# Design review of a minibinder against the phosphocarrier protein HPr

Target, HPr from Eubacteriales incertae sedis: MAEMHTKIKNKTGLHARPASAFTEFCKGYPNEITLLNGEKEINPKSIISILAGGISKGTELKVVVEGEDAGKVCREIAGFLDGLEG

Starting binder, 91 residues: SLRAKKILKKFKKLDKEREKLEKANKKNAKEEVKEESKDAKLLGKNLKDDIRVGLSEAKKDPEAYYIEIEQAIDVFKDFLKEIKKLLKKMQ

This is the structural model for those sequences.
């Protein structure tokens, strides 16, 4: 199990445009992945969960990854989120 | 359930509106609106797939899932409104 914190920096957050790309990115991993927005658990492999998750500029997320290569996967997911534009 | 039927009906209506906007955008041929239409199409497809799975799965708290689905549909609706604004701006 690996955990990382990241802060959403881009103007629109994980809104409509990047949400689909991020969901597809996370679906490419066999690992169980959870995003935590405070107490709210978000499944990044579900577009419904992401859009309902309230992820906007300034949102602090904890990325939790279980399974094999959890540390590498966690870093790659946090990297994707750090690279969001818009 | 009745709530699930209402969710599916609302989503189908919005996806039909997205198709009409896609056709209108094709005639417009502006690059900015083309990219927005592609993003909306991908979002609509991902929502369609996840709504079907989410409504069919046995859930401990189905009301929480219905609320999440309805929130996601509202985001989709708002995105289509923005595309409509872009198309009107160019007329």
């Amino acid at each position: 199990m690996a955990e990382m914190h990241t802060k959403i920096k881009n103007k629109t957050g994980l809104h409509a445009r990047p949400a689909s790309a991020f969901t597809e990115f996370c679906k490419g991993y066999p690992n169980e992945i959870t995003l935590l927005n405070g107490e709210k658990e978000i499944n990044p492999k579900s577009i419904i969960s992401i859009l309902a998750g309230g992820i906007s500029k300034g949102t602090e997320l904890k990325v939790v990854v279980e399974g094999e290569d959890a540390g590498k996967v966690c870093r790659e997911i946090a990297g994707f989120l750090d690279g969001l534009e818009g | 359930s009745l709530r699930a039927k209402k969710i599916l009906k609302k989503f189908k209506k919005l996806d039909k509106e997205r198709e009409k906007l896609e056709k209108a955008n094709k005639k417009n041929a502006k690059e900015e609106v083309k990219e927005e239409s592609k993003d909306a199409k991908l979002l609509g497809k991902n929502l369609k797939d996840d709504i079907r799975v989410g409504l069919s799965e046995a859930k401990k708290d189905p009301e929480a899932y219905y609320i999440e689905i309805e929130q996601a549909i509202d985001v989709f609706k708002d995105f289509l409104k923005e595309i409509k604004k872009l198309l009107k701006k160019m007329q």

The site on HPr had two main parts: a helical stretch carrying Ala16, Arg17 and Ser20, and a hydrophobic patch formed by Ile47, Ile48, Leu51 and Ala52. From the binder's second helix, Glu36 and Asp39 formed salt bridges with target Arg17, while Asp50 hydrogen-bonded to the backbone of target Ile47. The binder's third helix covered much of the hydrophobic patch and reached target Ala16 through Phe79.

All structures and binding outcomes here were computed, and none came from an experiment. Each step made two substitutions in the current lead, meaning the best binder up to that point.

## Step 1: Leu42 to Met, Asp50 to His

With Leu42 to Met and Asp50 to His, predicted binding fell sharply. Binder Leu42 had rested against target Ser20, and Asp50 against target Ile47 and Ile48. The variant could not be placed reliably. Histidine may have been unable to reproduce aspartate's hydrogen bond to the target backbone, though the methionine could also have contributed.

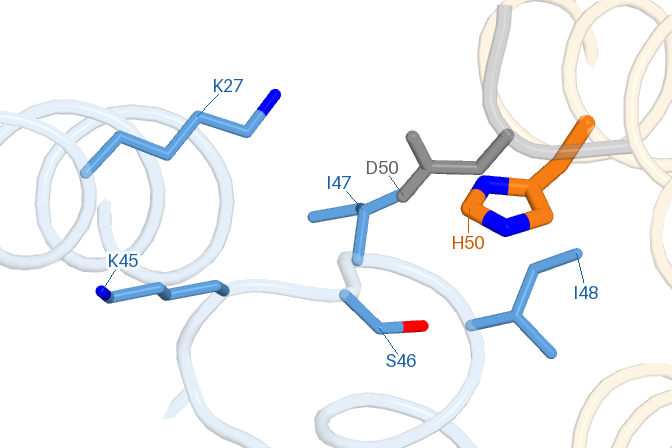
Asp50 to His, with the old side chain in gray, the new one in orange, and target Lys27, Lys45, Ser46, Ile47 and Ile48 in blue. Here and below, any dashes link polar atoms that lie close in one sampled model; some don't hold up in repeat predictions, and the text doesn't count them.

## Step 2: Glu36 to Val, Asn46 to Tyr

After Glu36 to Val and Asn46 to Tyr, the computed affinity was far lower, and no dependable complex emerged. Valine could not keep the salt bridge to target Arg17, and tyrosine may have been too large for asparagine's place beside target Ile47.

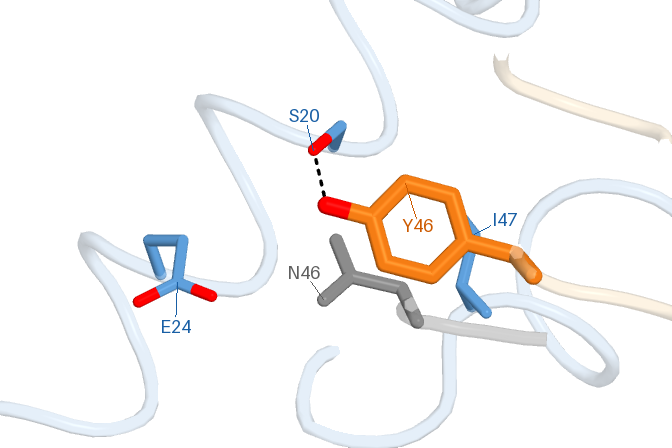
Asn46 to Tyr, with target Ser20, Glu24 and Ile47.

## Step 3: Glu68 to Tyr, Gln71 to Met

The variant with Glu68 to Tyr and Gln71 to Met was predicted to be a much weaker binder than the current lead. Both original residues had touched target Ala52 from the third helix. The new binding geometry was uncertain, so the contacts offered no explanation.

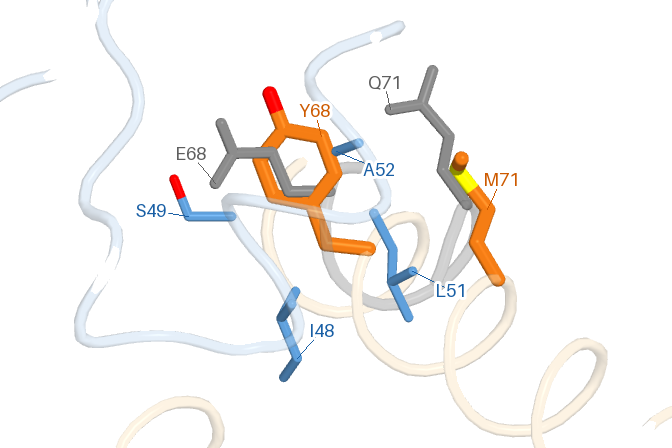
Glu68 to Tyr and Gln71 to Met, with target Ile48, Ser49, Leu51 and Ala52.

## Step 4: Leu47 to Val, Glu68 to Trp

Compared with the current lead, Leu47 to Val with Glu68 to Trp gave far weaker modelled binding and no trustworthy placement. The shorter valine may have lost leucine's reach to target Ile47. Alternatively, as step 3 also hinted, an aromatic ring may have fitted poorly beside target Ala52.

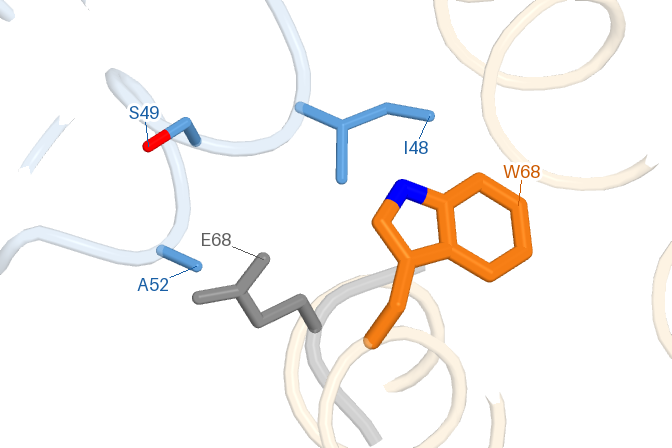
Glu68 to Trp, with the variant overlaid on the earlier design's pose beside target Ile48, Ser49 and Ala52.

## Step 5: Leu42 to Gly, Glu68 to Arg

Predicted binding went down with Leu42 to Gly and Glu68 to Arg. Arginine kept the contact with target Ala52, but binder Gln71 lost its own, and glycine only grazed target Ser20. Glycine both removes packing surface and destabilizes helices, which made it a plausible cause.

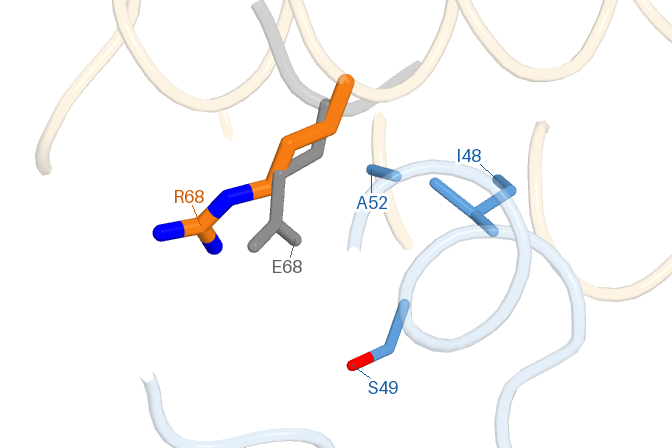
Glu68 to Arg, with target Ile48, Ser49 and Ala52.

## Step 6: Glu36 to Leu, Gln71 to Lys

After Glu36 to Leu and Gln71 to Lys, the predicted affinity was higher, and both were carried forward. Leucine traded the salt bridge with target Arg17 for packing, presumably along arginine's aliphatic stem. Binder Lys71 stayed on target Ala52 despite the nearby positive charge of target Lys40, and binder Tyr65 gained contact with target Ile48. The added packing may have outweighed the electrostatic costs.

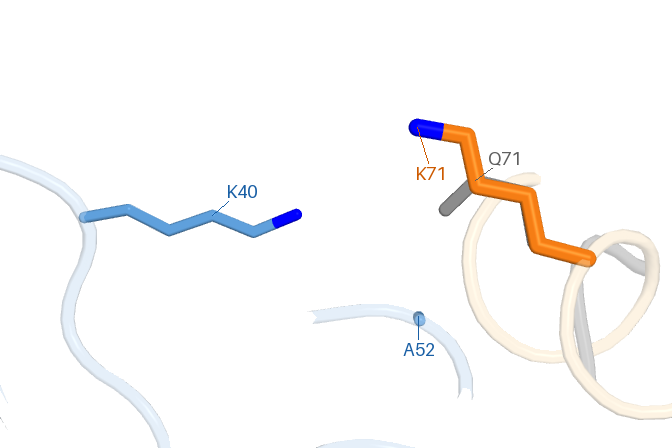
Gln71 to Lys, with target Lys40 and Ala52.

## Step 7: Asn46 to Leu, Glu68 to Lys

The variant with Asn46 to Leu and Glu68 to Lys was computed to be a stronger binder, and it became the current lead. Asparagine had met only target Ile47, whereas leucine also reached target Ser20, Thr23 and Lys27, bridging the two parts of the site. Binder Lys68 remained on target Ala52, binder Asp50 settled against target Ser46, and binder Lys71 no longer lay near target Lys40. Leucine's broader packing was a likely contributor, although it was never tested alone.

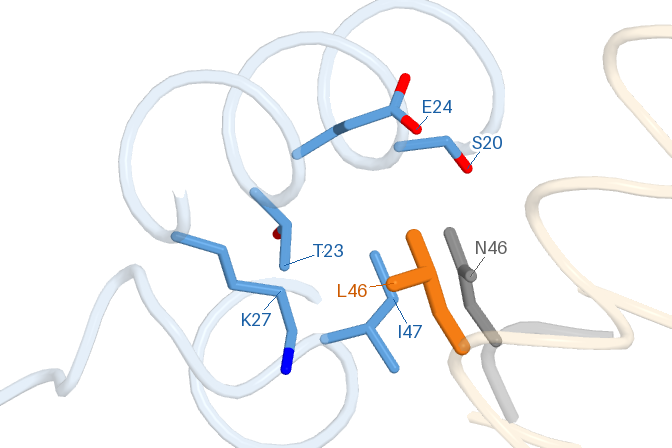
Asn46 to Leu, with target Ser20, Thr23, Glu24, Lys27 and Ile47.

## Step 8: Asp50 to Gln, Phe79 to Leu

Against the current lead, Asp50 to Gln with Phe79 to Leu was expected to bind far more weakly, with no reliable bound arrangement. Binder Asp50 had by now been hydrogen-bonding to target Ser46 and the backbone of Ile47 and Ile48, while Phe79 covered target Ala16 and Arg17. A short carboxylate suits the exposed amides at the start of a helix, and the longer, neutral glutamine probably capped them poorly.

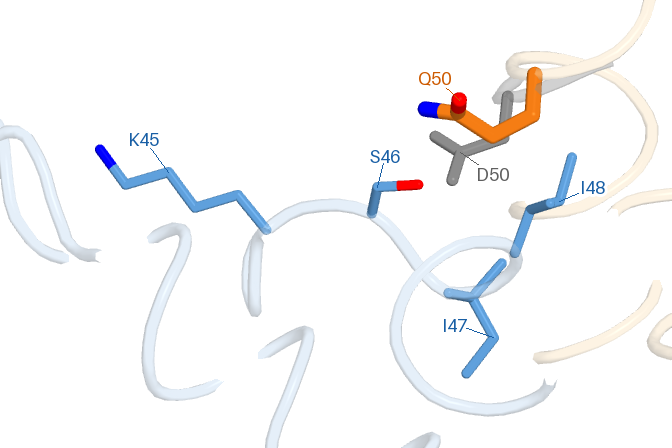
Asp50 to Gln, with the variant overlaid on the earlier design's pose beside target Lys45, Ser46, Ile47 and Ile48.

## Step 9: Leu43 to Met, Leu47 to Asp

With Leu43 to Met and Leu47 to Asp, modelled binding dropped steeply, and the binder's position became uncertain. Both leucines had pressed on target Ile47, with Leu43 also meeting target Ala16. Aspartate would probably have had to shed water against this nonpolar surface without gaining a polar partner.

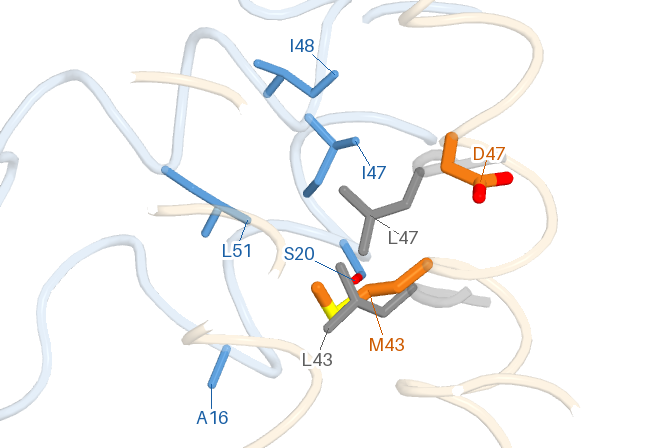
Leu43 to Met and Leu47 to Asp, with target Ala16, Ser20, Ile47, Ile48 and Leu51.

## Step 10: Leu36 to Ile, Ala72 to Asp

After Leu36 to Ile and Ala72 to Asp, the expected affinity was much lower, and no credible complex was found. Binder Ala72 had nestled against target Ile48 and Leu51. Adding bulk and charge there seemed more disruptive than changing the branching of the side chain beside target Arg17.

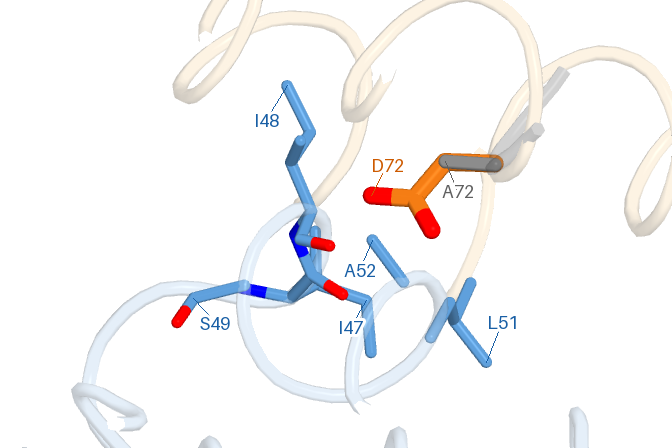
Ala72 to Asp, with the variant overlaid on the earlier design's pose beside target Ile47, Ile48, Ser49, Leu51 and Ala52.

## Step 11: Asp39 to Tyr, Phe79 to Leu

The variant with Asp39 to Tyr and Phe79 to Leu was predicted to be a far weaker binder. Tyrosine still lay against target Arg17 but gave up the salt bridge, and leucine lost phenylalanine's hold on target Ala16 and Arg17. Binder Leu43 and Lys71 also left target Ala16 and Ala52, respectively. Both substitutions affected the same corner of the site, so their costs may have compounded.

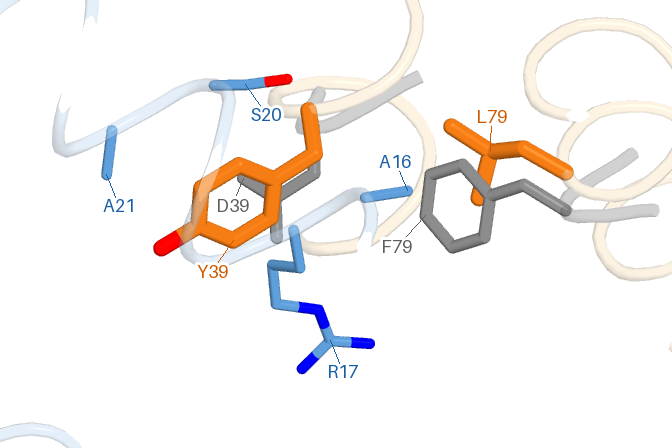
Asp39 to Tyr and Phe79 to Leu, with target Ala16, Arg17, Ser20 and Ala21.

## Step 12: Asp39 to Glu, Asp50 to Ser

Relative to the current lead, Asp39 to Glu with Asp50 to Ser gave much weaker computed binding. Glutamate kept the charge yet lost the salt bridge, merely brushing target His15, Ala16 and Arg17. Serine touched target Ile48 without any of aspartate's hydrogen bonds. Binder Leu42 also parted from target Glu24, and Leu46 from target Thr23 and Lys27, suggesting that the aspartates had helped position the second helix.

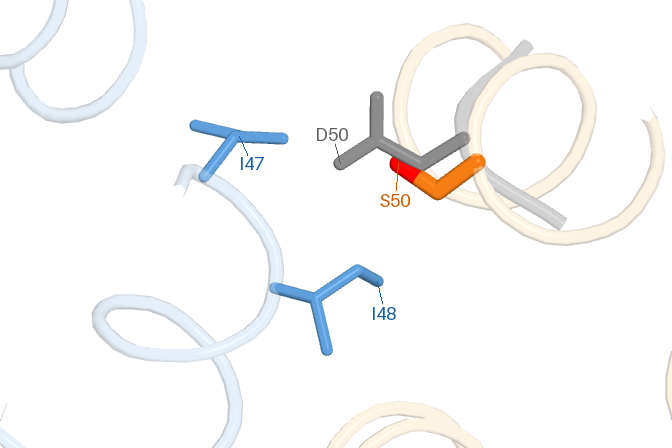
Asp50 to Ser, with the old binder overlaid on the new pose beside target Ile47 and Ile48.

## Step 13: Glu35 to Arg, Ile51 to Leu

Predicted binding declined with Glu35 to Arg and Ile51 to Leu. Leucine turned a marginal contact with target Ile48 into firm packing, but binder Leu43 lost target Ala16. Binder position 35 hardly reached target Arg17 in either form, although reversing its charge may have introduced repulsion at a distance.

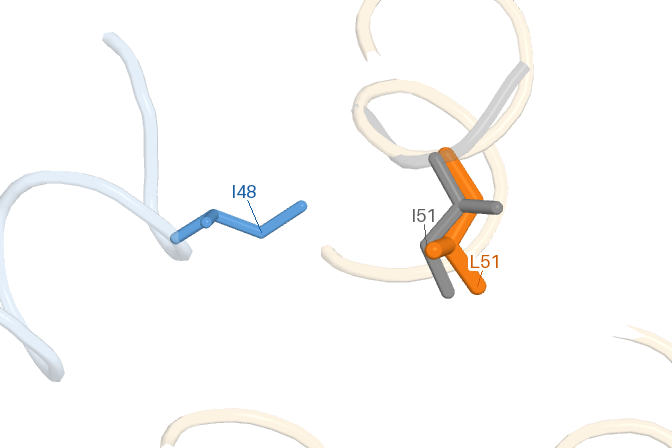
Ile51 to Leu, with target Ile48.

## Step 14: Leu2 to Asn, Ser37 to Leu

After Leu2 to Asn and Ser37 to Leu, the modelled affinity was higher, and both entered the current lead. Neither position made lasting contact with HPr before or after, and binder Lys71 loosened from target Ala52, so the contacts did not explain the gain. Leucine's greater helix propensity may have steadied the second helix.

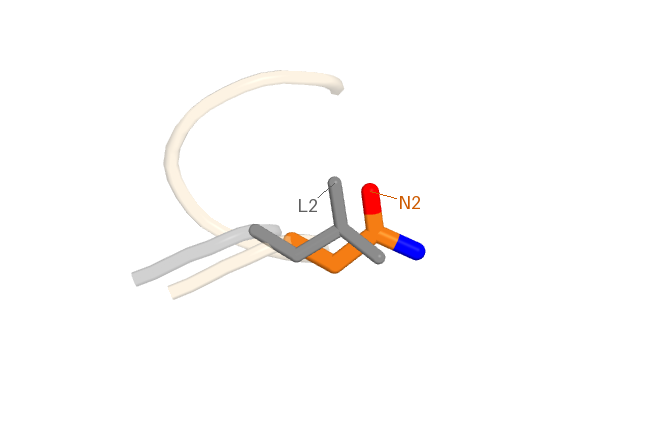
Leu2 to Asn, with no target residue near enough to be drawn.

## Step 15: Leu36 to Phe, Lys71 to Val

The variant with Leu36 to Phe and Lys71 to Val was predicted to be roughly equivalent to the current lead, which was retained. Phenylalanine leaned on target Arg17 as leucine had. Lysine had only skimmed target Ala52, and valine made similarly faint contact with target Leu51 and Ala52.

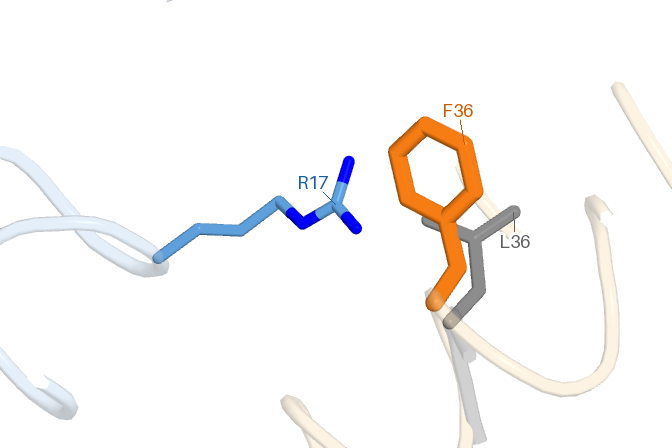
Leu36 to Phe, with target Arg17.

## Step 16: Ile69 to Leu, Phe79 to Leu

Set against the current lead, Ile69 to Leu with Phe79 to Leu was expected to bind more weakly. Binder position 69 stayed on target Ile48, but Leu79 again fell short of target Ala16 and Arg17, and binder Leu43 lost Ala16 too. Contacts gained by binder Tyr65 with target Ile48, and Lys71 with target Ala52, apparently did not compensate.

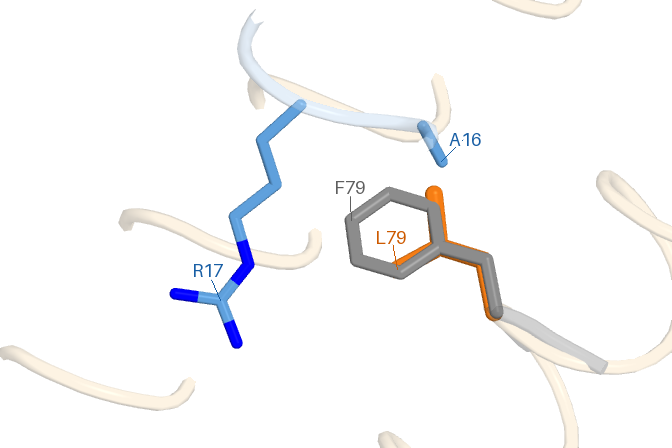
Phe79 to Leu, with target Ala16 and Arg17.

## Step 17: Lys71 to Glu, Phe79 to Val

With Lys71 to Glu and Phe79 to Val, computed binding went down. Glutamate, like lysine, scarcely met target Ala52, while valine kept only a trace of the ring's contact with target Ala16. Binder Leu36, Leu43 and Ala72 lost their packing against target Arg17, Ala16 and Leu51, respectively. The ring may therefore have helped seat its neighbours.

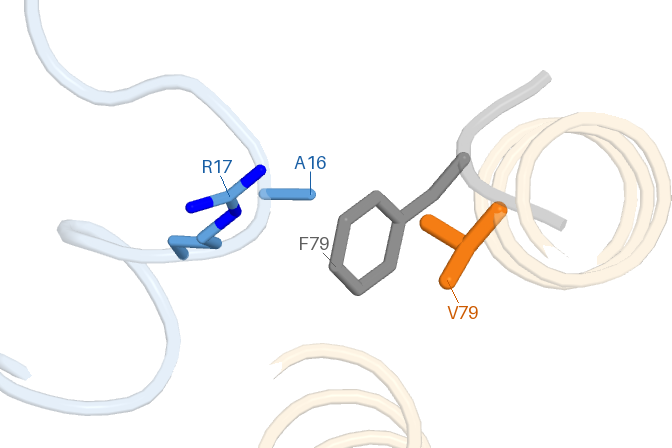
Phe79 to Val, with target Ala16 and Arg17.

## Step 18: Asp39 to Ser, Leu46 to Lys

After Asp39 to Ser and Leu46 to Lys, the predicted affinity was far lower. Serine forfeited the salt bridge to target Arg17. Lysine still met target Ser20 and Ile47 and formed a salt bridge with Glu24, but gave up packing on target Thr23 and Lys27 and brought like charge near the latter. Binder Leu42 lost target Glu24, and Asp50 lost target Ser46. The new ion pair seemed a poor exchange for these losses.

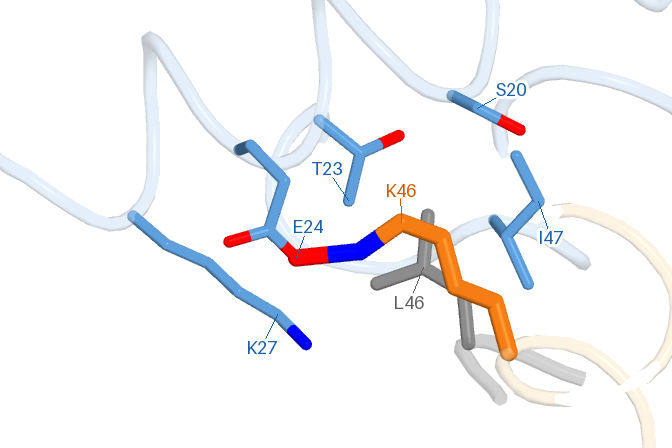
Leu46 to Lys, with target Ser20, Thr23, Glu24, Lys27 and Ile47.

## Step 19: Lys41 to Glu, Leu43 to Lys

The variant with Lys41 to Glu and Leu43 to Lys was modelled as a much weaker binder, with no convincing placement. Binder Lys41 had made no persistent contact with HPr, whereas Leu43 had sat against target Ala16 and Ile47. Putting a charge in that nonpolar space was the likelier cause.

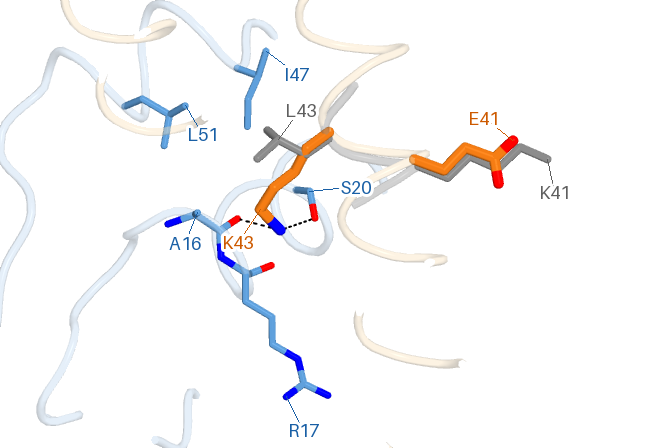
Leu43 to Lys and Lys41 to Glu, with target Ala16, Arg17, Ser20, Ile47 and Leu51.

## The design with Leu2 to Asn, Glu36 to Leu, Ser37 to Leu, Asn46 to Leu, Glu68 to Lys and Gln71 to Lys

The best design combined steps 6, 7 and 14. It was predicted to bind far better than the starting binder, and its interface was modelled with confidence.

Final binder: SNRAKKILKKFKKLDKEREKLEKANKKNAKEEVKELLKDAKLLGKLLKDDIRVGLSEAKKDPEAYYIKIEKAIDVFKDFLKEIKKLLKKMQ

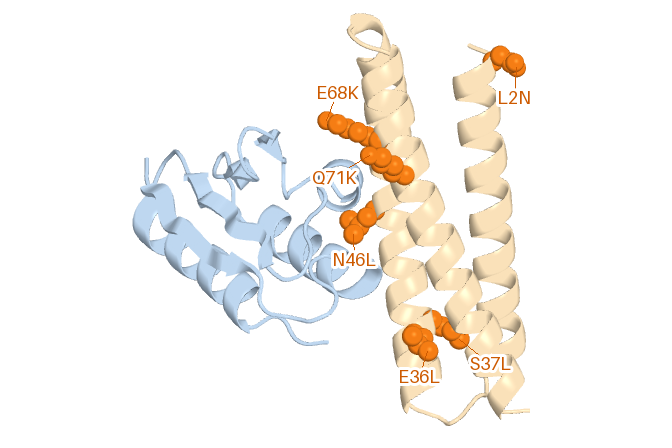
The whole final complex, with HPr in pale blue, the binder in pale orange and the side chains that differ from the start as orange spheres.

## What HPr wanted from a binder

Because substitutions came in pairs, the preferences of single positions remained inferences. The predictions favored two aspartates on the binder: Asp39, paired with target Arg17, and Asp50, hydrogen-bonded to target Ser46 and the backbone of Ile47 and Ile48. Every variant that replaced either had much weaker predicted binding.

Around them, the predictions favored close nonpolar packing. Binder leucines 43, 46 and 47 surrounded target Ile47, with Leu42 and Leu46 also reaching the helix bearing target Ser20. Binder Ile69, the small Ala72 and Val75 covered target Ile48 and Leu51, while position 79 appeared to need phenylalanine's reach to target Ala16 and Arg17. The binder's edges allowed some choice: leucine or phenylalanine at 36, glutamate or lysine at 68, and lysine or valine at 71.

The predictions disfavored variants with charge at binder positions 43, 46, 47 or 72, aromatic rings at 46 or 68, glycine at 42, or a smaller side chain at 79.